# Tuning an antibody Fv against a LytTR domain

The target is a LytTR family DNA-binding domain-containing protein from an unclassified Chitinophaga, and the sequence may represent just one of its domains.

Target sequence: MNDILFVEAMENYAAIHVPDRKIITHLTLKMLQEHLPATSFVQPHKSYLVAIDKINSIEGNTLYVGAFQIPVSKYQKEETLQRILHNRFLKR

The site of interest spans several strands, neighbouring loops and a little helix, mixing hydrophobic side chains with acidic and basic ones. The binder is an antibody Fv, made of the variable domains VH and VL.

Starting design: VH: QVQLQQSGPELEKPGASVKISCKASGYTFDDYAINWVKQSHGKSLEWIGLIYADSGDTSYNQKFRGKATLTVDKSSSTAYMDLLSLTSEDSAVYFCARGPTPDGPLAYWGSGTPVTVSS VL: DIELTQSPAIMSASPGEKVTMTCSASSSIYDVHWYQQKSGTSPKRWIYDTSLLASGVPGRFSGSGSGNSYSLTISSVEAEDDATYYCQQRYSQPWTFGSGTKVEIK

Predicted starting complex, target first:
Amino acid sequence: MNDILFVEAMENYAAIHVPDRKIITHLTLKMLQEHLPATSFVQPHKSYLVAIDKINSIEGNTLYVGAFQIPVSKYQKEETLQRILHNRFLKR
Amino acid sequence: QVQLQQSGPELEKPGASVKISCKASGYTFDDYAINWVKQSHGKSLEWIGLIYADSGDTSYNQKFRGKATLTVDKSSSTAYMDLLSLTSEDSAVYFCARGPTPDGPLAYWGSGTPVTVSS
Amino acid sequence: DIELTQSPAIMSASPGEKVTMTCSASSSIYDVHWYQQKSGTSPKRWIYDTSLLASGVPGRFSGSGSGNSYSLTISSVEAEDDATYYCQQRYSQPWTFGSGTKVEIK
Repeated sequence: MNDILFVEAMENYAAIHVPDRKIITHLTLKMLQEHLPATSFVQPHKSYLVAIDKINSIEGNTLYVGAFQIPVSKYQKEETLQRILHNRFLKR
Repeated sequence: QVQLQQSGPELEKPGASVKISCKASGYTFDDYAINWVKQSHGKSLEWIGLIYADSGDTSYNQKFRGKATLTVDKSSSTAYMDLLSLTSEDSAVYFCARGPTPDGPLAYWGSGTPVTVSS
Repeated sequence: DIELTQSPAIMSASPGEKVTMTCSASSSIYDVHWYQQKSGTSPKRWIYDTSLLASGVPGRFSGSGSGNSYSLTISSVEAEDDATYYCQQRYSQPWTFGSGTKVEIK
């Protein structure tokens, strides 16, 4: 749980990315969100859950998480930015 | 059934422009990116770029900046690629493709659009 | 850009032989994906996430590797395996393909 970088929803499974490997699960992103701390994760796109503390930077509509680039949908961009700013400036 | 239906073969003169279409069906168009791939002479594959259907945002391989322009029409679930200022080096087959996620490995491919630039 | 070097560029094999091809990355990556392309057709996703077989891919295919070095193995080739196989990295943009390994079955 604490090692999670992000979760990626595939057609038939979700891939939970941790440092140096991934874990395959048949859980949906919705089900994983119910098990993950809501204050620690953001959903920048329908196919991704991202650990806020693991986000290196945002450039345009892209989150940089380690060496990965995660898209931010235009519908979720404002909430995603607000969640990251809250985490970094108001809650340490 | 996910399908990507590409427009037919193009024959053009040097200096012209061409617009290739990729009509998507069988899934929610806004949830994914359409990738474009070039293949010269049935040889190596080159990633040109992608476009996120919901935002219209693009990411380009720097090699193709100024050569290719990617757009989408959400109402028709169609992605487009414009190739500008054609030269003989642009003669290739161009594929559109989509993965299981916006950035995932390319699971679904169009049939390809051959572009021939005559001298 | 992360360069993928595939080796060999071309190989010949007789039915029943074991073949192995490699994909070397210029820097460490997380996974490779393999595509099969037969002449005149679109590429097909063949192996993804290094070792997972796409739907419909025969069990004689396997993938392995980590870091800079990845391979695709066909345990006992068949005539239908005559194709070009491309590796791809999607770890760092621009996403790049290897130059391909052409497998010719005699």

Numbering runs sequentially along each chain, without a standard antibody scheme. Binder residues are marked VH or VL. Every structure and every effect on binding here is a computational judgement, and nothing is measured.

Each candidate is built from the incumbent, the best design so far, and compared with it. The first incumbent is the starting design, which cannot be placed reliably on the target.

## VH Asp57Asn

VH Asp57, in CDR-H2, has no contacts that can be trusted yet. What happens when its carboxylate becomes a neutral amide?

Result: Predicted affinity decreases, and the starting design stays. The candidate's position is also uncertain, so contacts cannot explain the drop.

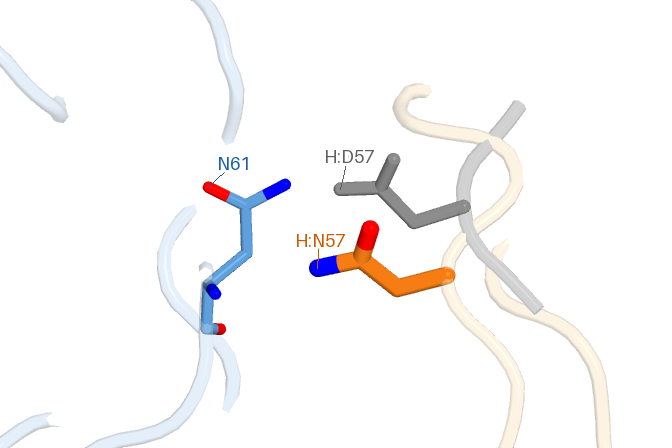
VH Asp57Asn near target Asn61, with the old side chain in gray, the new one in orange and target residues in blue. Dashes in these pictures mark polar contacts in a single prediction; the description keeps to bonds found in a majority of the models.

## VH Arg98Gly, VH Pro102Ile and VL Tyr30His

Two mutations remove a charge and a proline from CDR-H3, while the third shrinks an aromatic ring in CDR-L1. None of the old residues has an established partner. How does the combination fare?

Result: It underperforms in silico and is dropped. The binding mode remains unresolved, and no single mutation can be blamed.

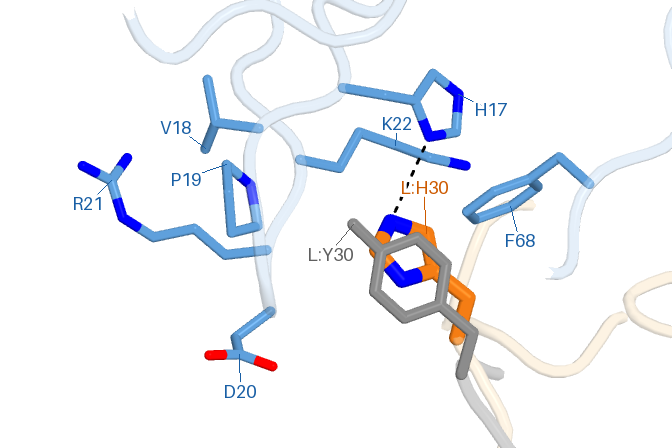
VL Tyr30His beside the target's His17 to Lys22 stretch and Phe68.

## VH Asp103Met

VH Asp103 sits in the middle of CDR-H3, again without dependable contacts. What comes of trading this short acid for a long, flexible, nonpolar side chain?

Result: Computed binding goes up sharply, and this candidate becomes the incumbent. The Fv now has a well-defined position. VH Met103 lies against target Tyr48, Phe68 and Ile70, and its backbone hydrogen-bonds to Tyr48. Methionine probably suits this hydrophobic patch because it can mould itself to the surface, whereas burying an aspartate would mean stripping water from a charge.

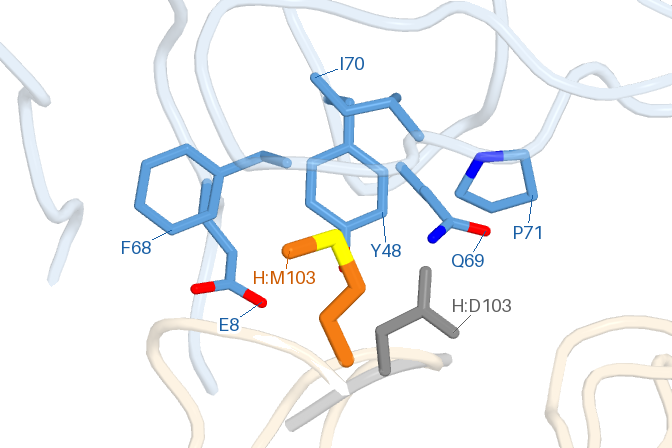
VH Asp103Met among target Glu8, Tyr48, Phe68 and Ile70.

## VL Tyr30Phe

In the incumbent, VL Tyr30 rests against target His17, Asp20, Arg21 and Phe68 and hydrogen-bonds to the backbone of Val18. Does losing its hydroxyl matter?

Result: Predicted affinity is essentially unchanged, so the incumbent stays. VL Phe30 loses the hydrogen bond and swaps target Phe68 for Lys22. Elsewhere, VH Pro105 reaches target Met10 and VL Asp49 settles against target Tyr13, while VL Tyr91 leaves target Ala67. The hydroxyl seems dispensable, though these shifts may offset its loss.

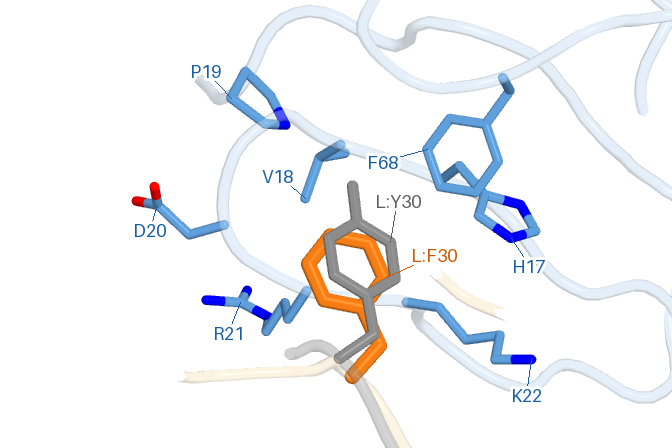
VL Tyr30Phe with target His17, Val18, Asp20, Arg21, Lys22 and Phe68.

## VH Ser55Ala, VH Thr101Leu and VL Asp49Tyr

VH Ser55 touches target Asn61. VH Thr101 hydrogen-bonds to target Glu8 and Tyr48 and contacts Met10 and Ser47. VL Asp49, in CDR-L2, hydrogen-bonds to target Tyr13 and forms a salt bridge with Lys22. What if all three become more hydrophobic?

Result: The modelled interaction gets much weaker, and the candidate is discarded. The Fv no longer has a reliable placement. Leucine cannot make threonine's side-chain hydrogen bonds, and tyrosine cannot form a salt bridge. Either loss could matter, but the three mutations cannot be separated.

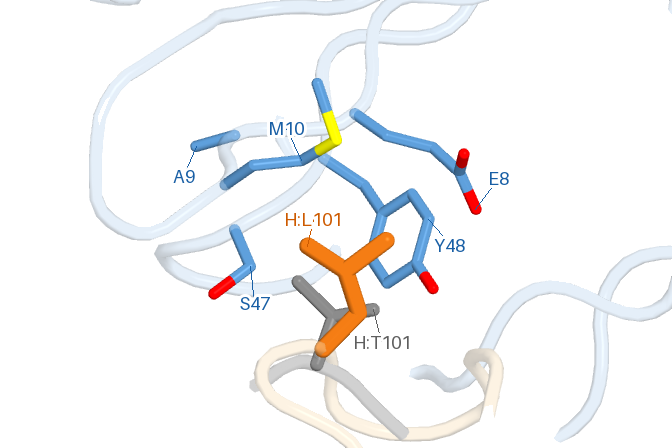
VH Thr101Leu next to target Glu8, Met10, Ser47 and Tyr48.

## VH Tyr52Met

VH Tyr52, in CDR-H2, leans on target Pro71. How does a flexible thioether compare with the aromatic ring?

Result: Computed binding holds level, and the tyrosine is kept. VH Met52 still meets target Pro71, although VH Tyr108 loses a hydrogen bond to target Glu11. Ordinary nonpolar contact appears sufficient here.

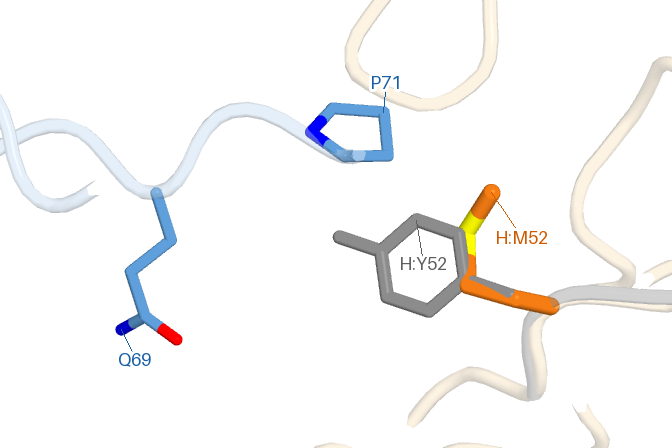
VH Tyr52Met near target Gln69 and Pro71.

## VH Pro102Gly

VH Pro102, in CDR-H3, nestles against target His45, Tyr48 and Pro71. What follows when glycine removes the ring and frees the backbone?

Result: Predicted affinity decreases steeply, and the mutation is rejected. The complex loses its defined arrangement. Proline likely both fills this spot and shapes the loop that presents VH Met103.

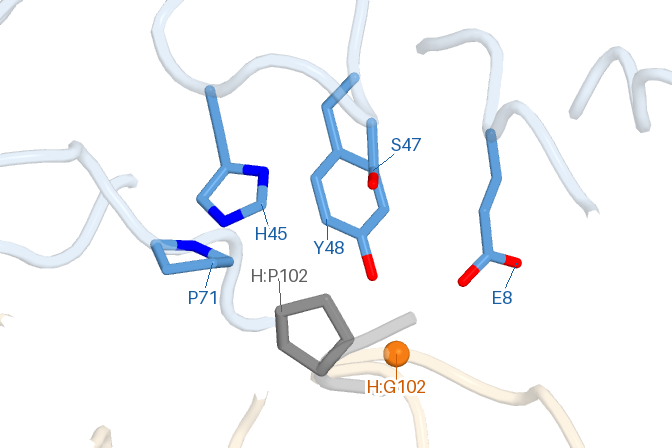
VH Pro102Gly laid onto the incumbent's pose, with target His45, Tyr48 and Pro71.

## VH Pro100Phe

VH Pro100, earlier in the same loop, touches target Glu11. What does a large aromatic side chain do here?

Result: Computed binding goes down, leaving the incumbent in place. VH Phe100 reaches target Met10 as well as Glu11, but hydrogen bonds disappear between VH Thr101 and target Tyr48 and between VH Tyr108 and target Glu11. The added bulk, or the missing proline restraint, may disturb the loop enough to outweigh the extra contact.

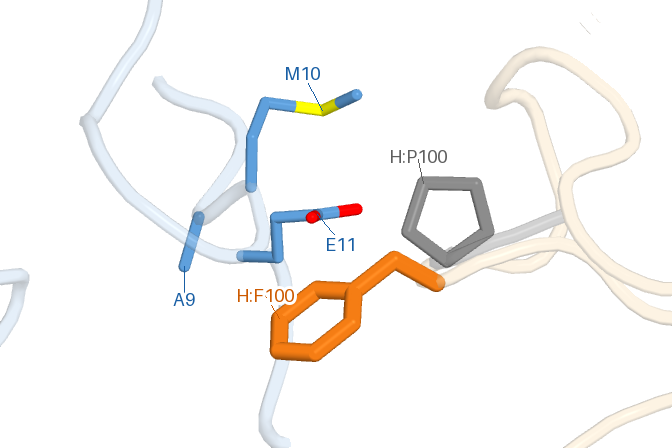
VH Pro100Phe beside target Ala9, Met10 and Glu11.

## VH Pro102Thr

Threonine is near proline in size, but branched and polar. How does it serve where VH Pro102 meets target His45, Tyr48 and Pro71?

Result: This candidate underperforms badly in silico and is set aside. As with glycine, no trustworthy binding mode emerges. Having a side chain is apparently not enough, which points to the shape and rigidity of proline's ring.

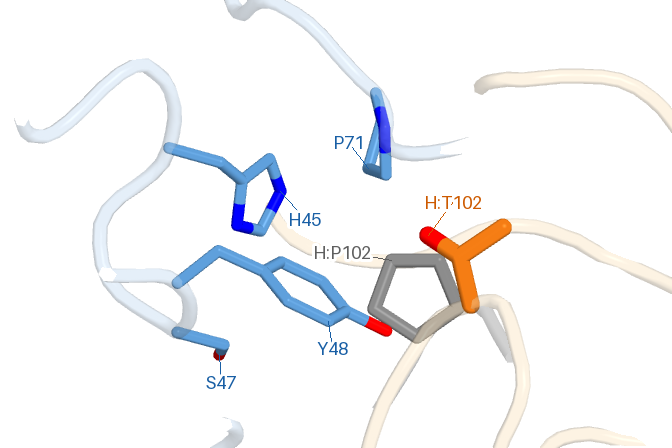
VH Pro102Thr with target His45, Ser47, Tyr48 and Pro71.

## VL Tyr48Leu

VL Tyr48, a framework residue just before CDR-L2, lies against target Tyr13. What is the effect of a smaller, aliphatic replacement?

Result: The modelled interaction gets stronger, making this the new incumbent. VL Leu48 only grazes target Tyr13, but VL Asp49 now presses against target Tyr13 and Ile24, and VH Pro100 reaches target Met10. VL Gln93 loses a hydrogen bond to target Gln69. Removing the ring may let neighbouring residues sit closer.

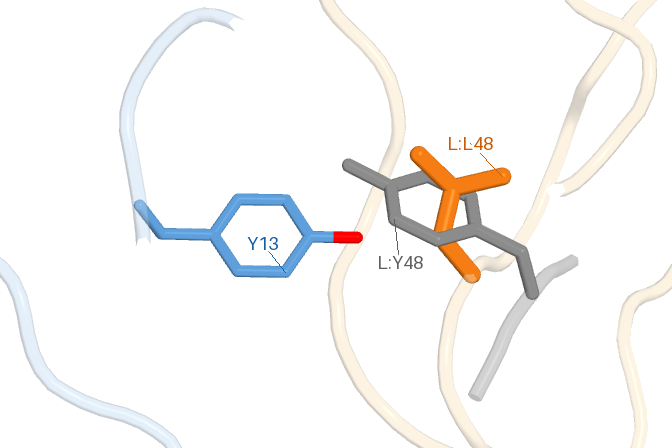
VL Tyr48Leu facing target Tyr13.

## VL Gln93Arg

VL Gln93, in CDR-L3, now just brushes target Gln69. Does a longer, positively charged side chain change anything?

Result: Predicted affinity increases, and the mutation is carried forward. VL Arg93 also makes only marginal contact with target Gln69. Meanwhile, VL Tyr30 loses its hydrogen bond to the target's Val18 backbone, and VL Leu52 parts from target Ile24. These contacts do not account for the gain.

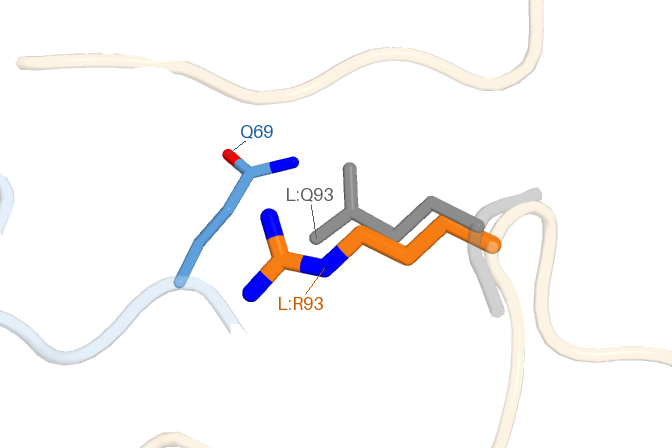
VL Gln93Arg near target Gln69.

## VL Tyr30Arg

VL Tyr30 now hydrogen-bonds to the backbone of target Asp20 and lies along Asp20, Arg21, Lys22 and Phe68. How does arginine fare among these mixed charges?

Result: The candidate ties with the incumbent in silico and is not adopted. VL Arg30 hydrogen-bonds to the backbone of target Val18 and Pro19 and touches Arg21 and Phe68, while VH Thr101 loses its bond to target Tyr48. Since phenylalanine was also neutral, this position seems to accept quite different chemistries.

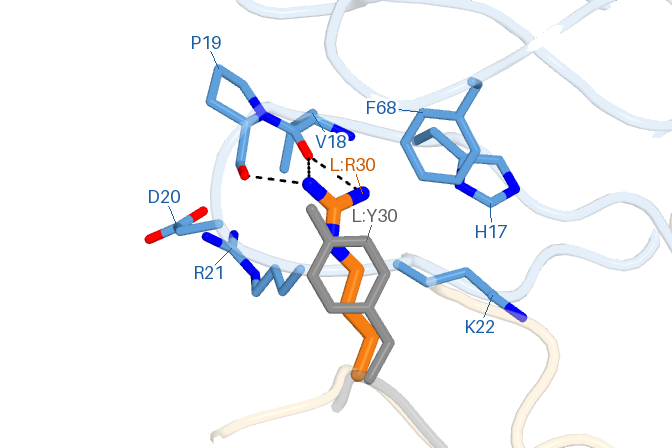
VL Tyr30Arg with target Val18, Pro19, Asp20, Arg21, Lys22 and Phe68.

## VH Tyr52Leu

VH Tyr52 still rests on target Pro71. What happens with compact, branched leucine?

Result: The modelled interaction is about as strong as before, so tyrosine remains. VH Leu52 keeps the Pro71 contact, VL Tyr30 regains its bond to the target's Val18 backbone, and VL Leu52 returns to target Ile24. Like methionine, leucine suggests that a ring is optional here.

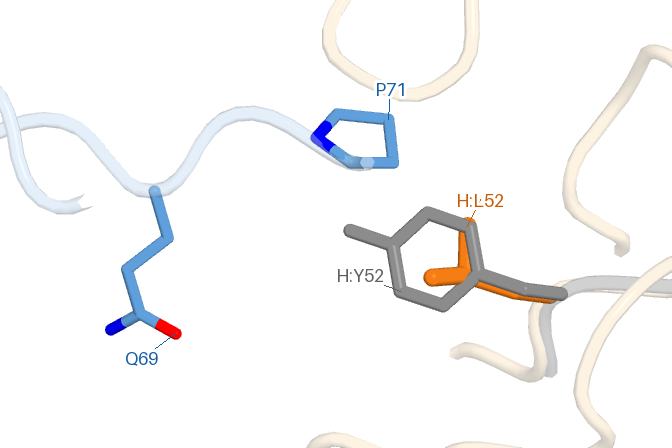
VH Tyr52Leu beside target Gln69 and Pro71.

## VH Ser55Thr, VL Tyr30Leu and VL Asp31Gly

VH Ser55 skims target Asn61. VL Tyr30 contacts target Asp20, Arg21, Lys22 and Phe68, with a hydrogen bond to the Asp20 backbone. Its neighbour VL Asp31 forms a salt bridge with target Lys22. What is the net effect of enlarging the first and trimming the other two?

Result: Computed binding goes up, and all three mutations enter the incumbent. VH Thr55 touches target Lys74, VL Leu30 lies against target Arg21 and Lys22, and VL Gly31 has no lasting contact. Hydrogen bonds are lost from the VH Asp31 backbone to target His45 and from VH Thr101 to target Tyr48. The new contact or a more adaptable CDR-L1 might compensate, but no mutation can be credited alone.

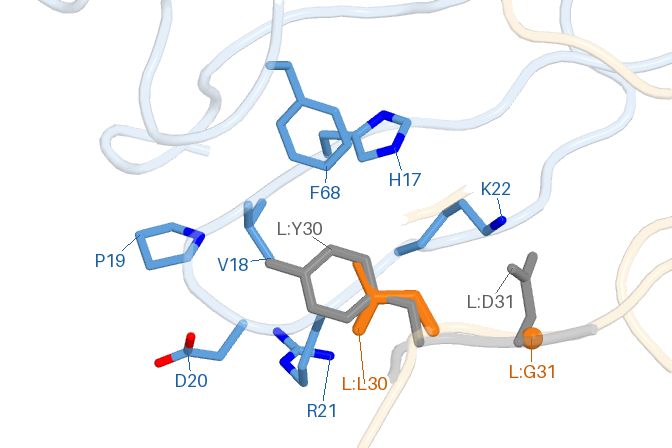
VL Tyr30Leu and VL Asp31Gly with target Asp20, Arg21, Lys22 and Phe68.

## VH Arg98Ser

VH Arg98, at the base of CDR-H3, makes only glancing contact with target Glu11. What happens when it shrinks to serine?

Result: Predicted affinity decreases, and arginine is retained. VH Ser98 has no persistent partner on the target, and VH Pro100 loses touch with target Met10. Arginine may brace the loop or offer a favorable charge near target Glu11. That would fit the earlier drop with glycine here, although that candidate carried other mutations.

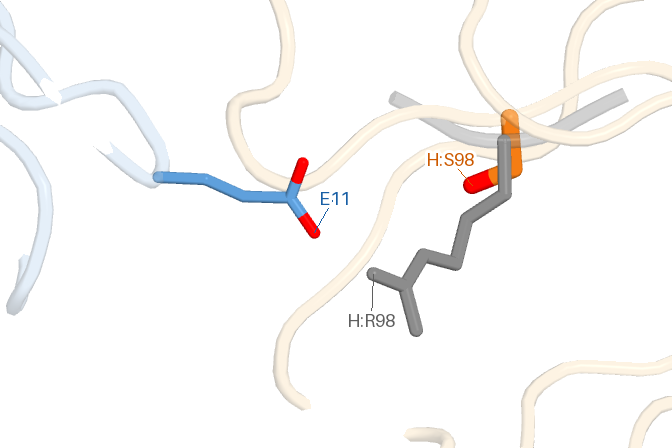
VH Arg98Ser near target Glu11.

## The best design and what this target wants

The best design carries VH Ser55Thr and Asp103Met, with VL Tyr30Leu, Asp31Gly, Tyr48Leu and Gln93Arg. It far outperforms the starting design in silico, and its interface is predicted with confidence.

Final design: VH: QVQLQQSGPELEKPGASVKISCKASGYTFDDYAINWVKQSHGKSLEWIGLIYADTGDTSYNQKFRGKATLTVDKSSSTAYMDLLSLTSEDSAVYFCARGPTPMGPLAYWGSGTPVTVSS VL: DIELTQSPAIMSASPGEKVTMTCSASSSILGVHWYQQKSGTSPKRWILDTSLLASGVPGRFSGSGSGNSYSLTISSVEAEDDATYYCQQRYSRPWTFGSGTKVEIK

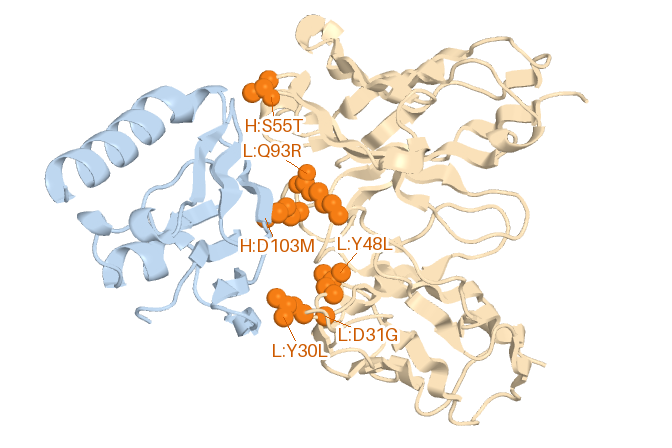
The whole final complex, with the target in pale blue, the binder in pale orange and side chains that differ from the start as orange spheres.

The predictions favor an interface centred on CDR-H3. VH position 103 calls for a nonpolar side chain such as methionine, which in the final model lies on target Phe6 and Tyr48. VH Pro102 fits against target His45, Tyr48 and Pro71, and VH Pro100 against Met10 and Glu11. The side chain of VH Thr101 and the neighbouring loop backbone suit a polar partner, with both Thr101 and VH Gly104 hydrogen-bonding to target Glu8.

Around this core, the modelled complex pairs opposite charges: VH Asp31 with target Lys46, VL Arg45 with target Glu11, and VL Asp49 with target Lys22. None was tested alone. The predictions also prefer leucine at VL 48 and arginine at VL 93 and VH 98, despite little direct contact. VH 52 tolerates several hydrophobic residues, and VL 30 is more permissive still.

The computed results argue against aspartate at VH 103, glycine or threonine at VH 102, a bulky ring at VH 100, and stripping polar groups from VH 55, VH 101 and VL 49 together.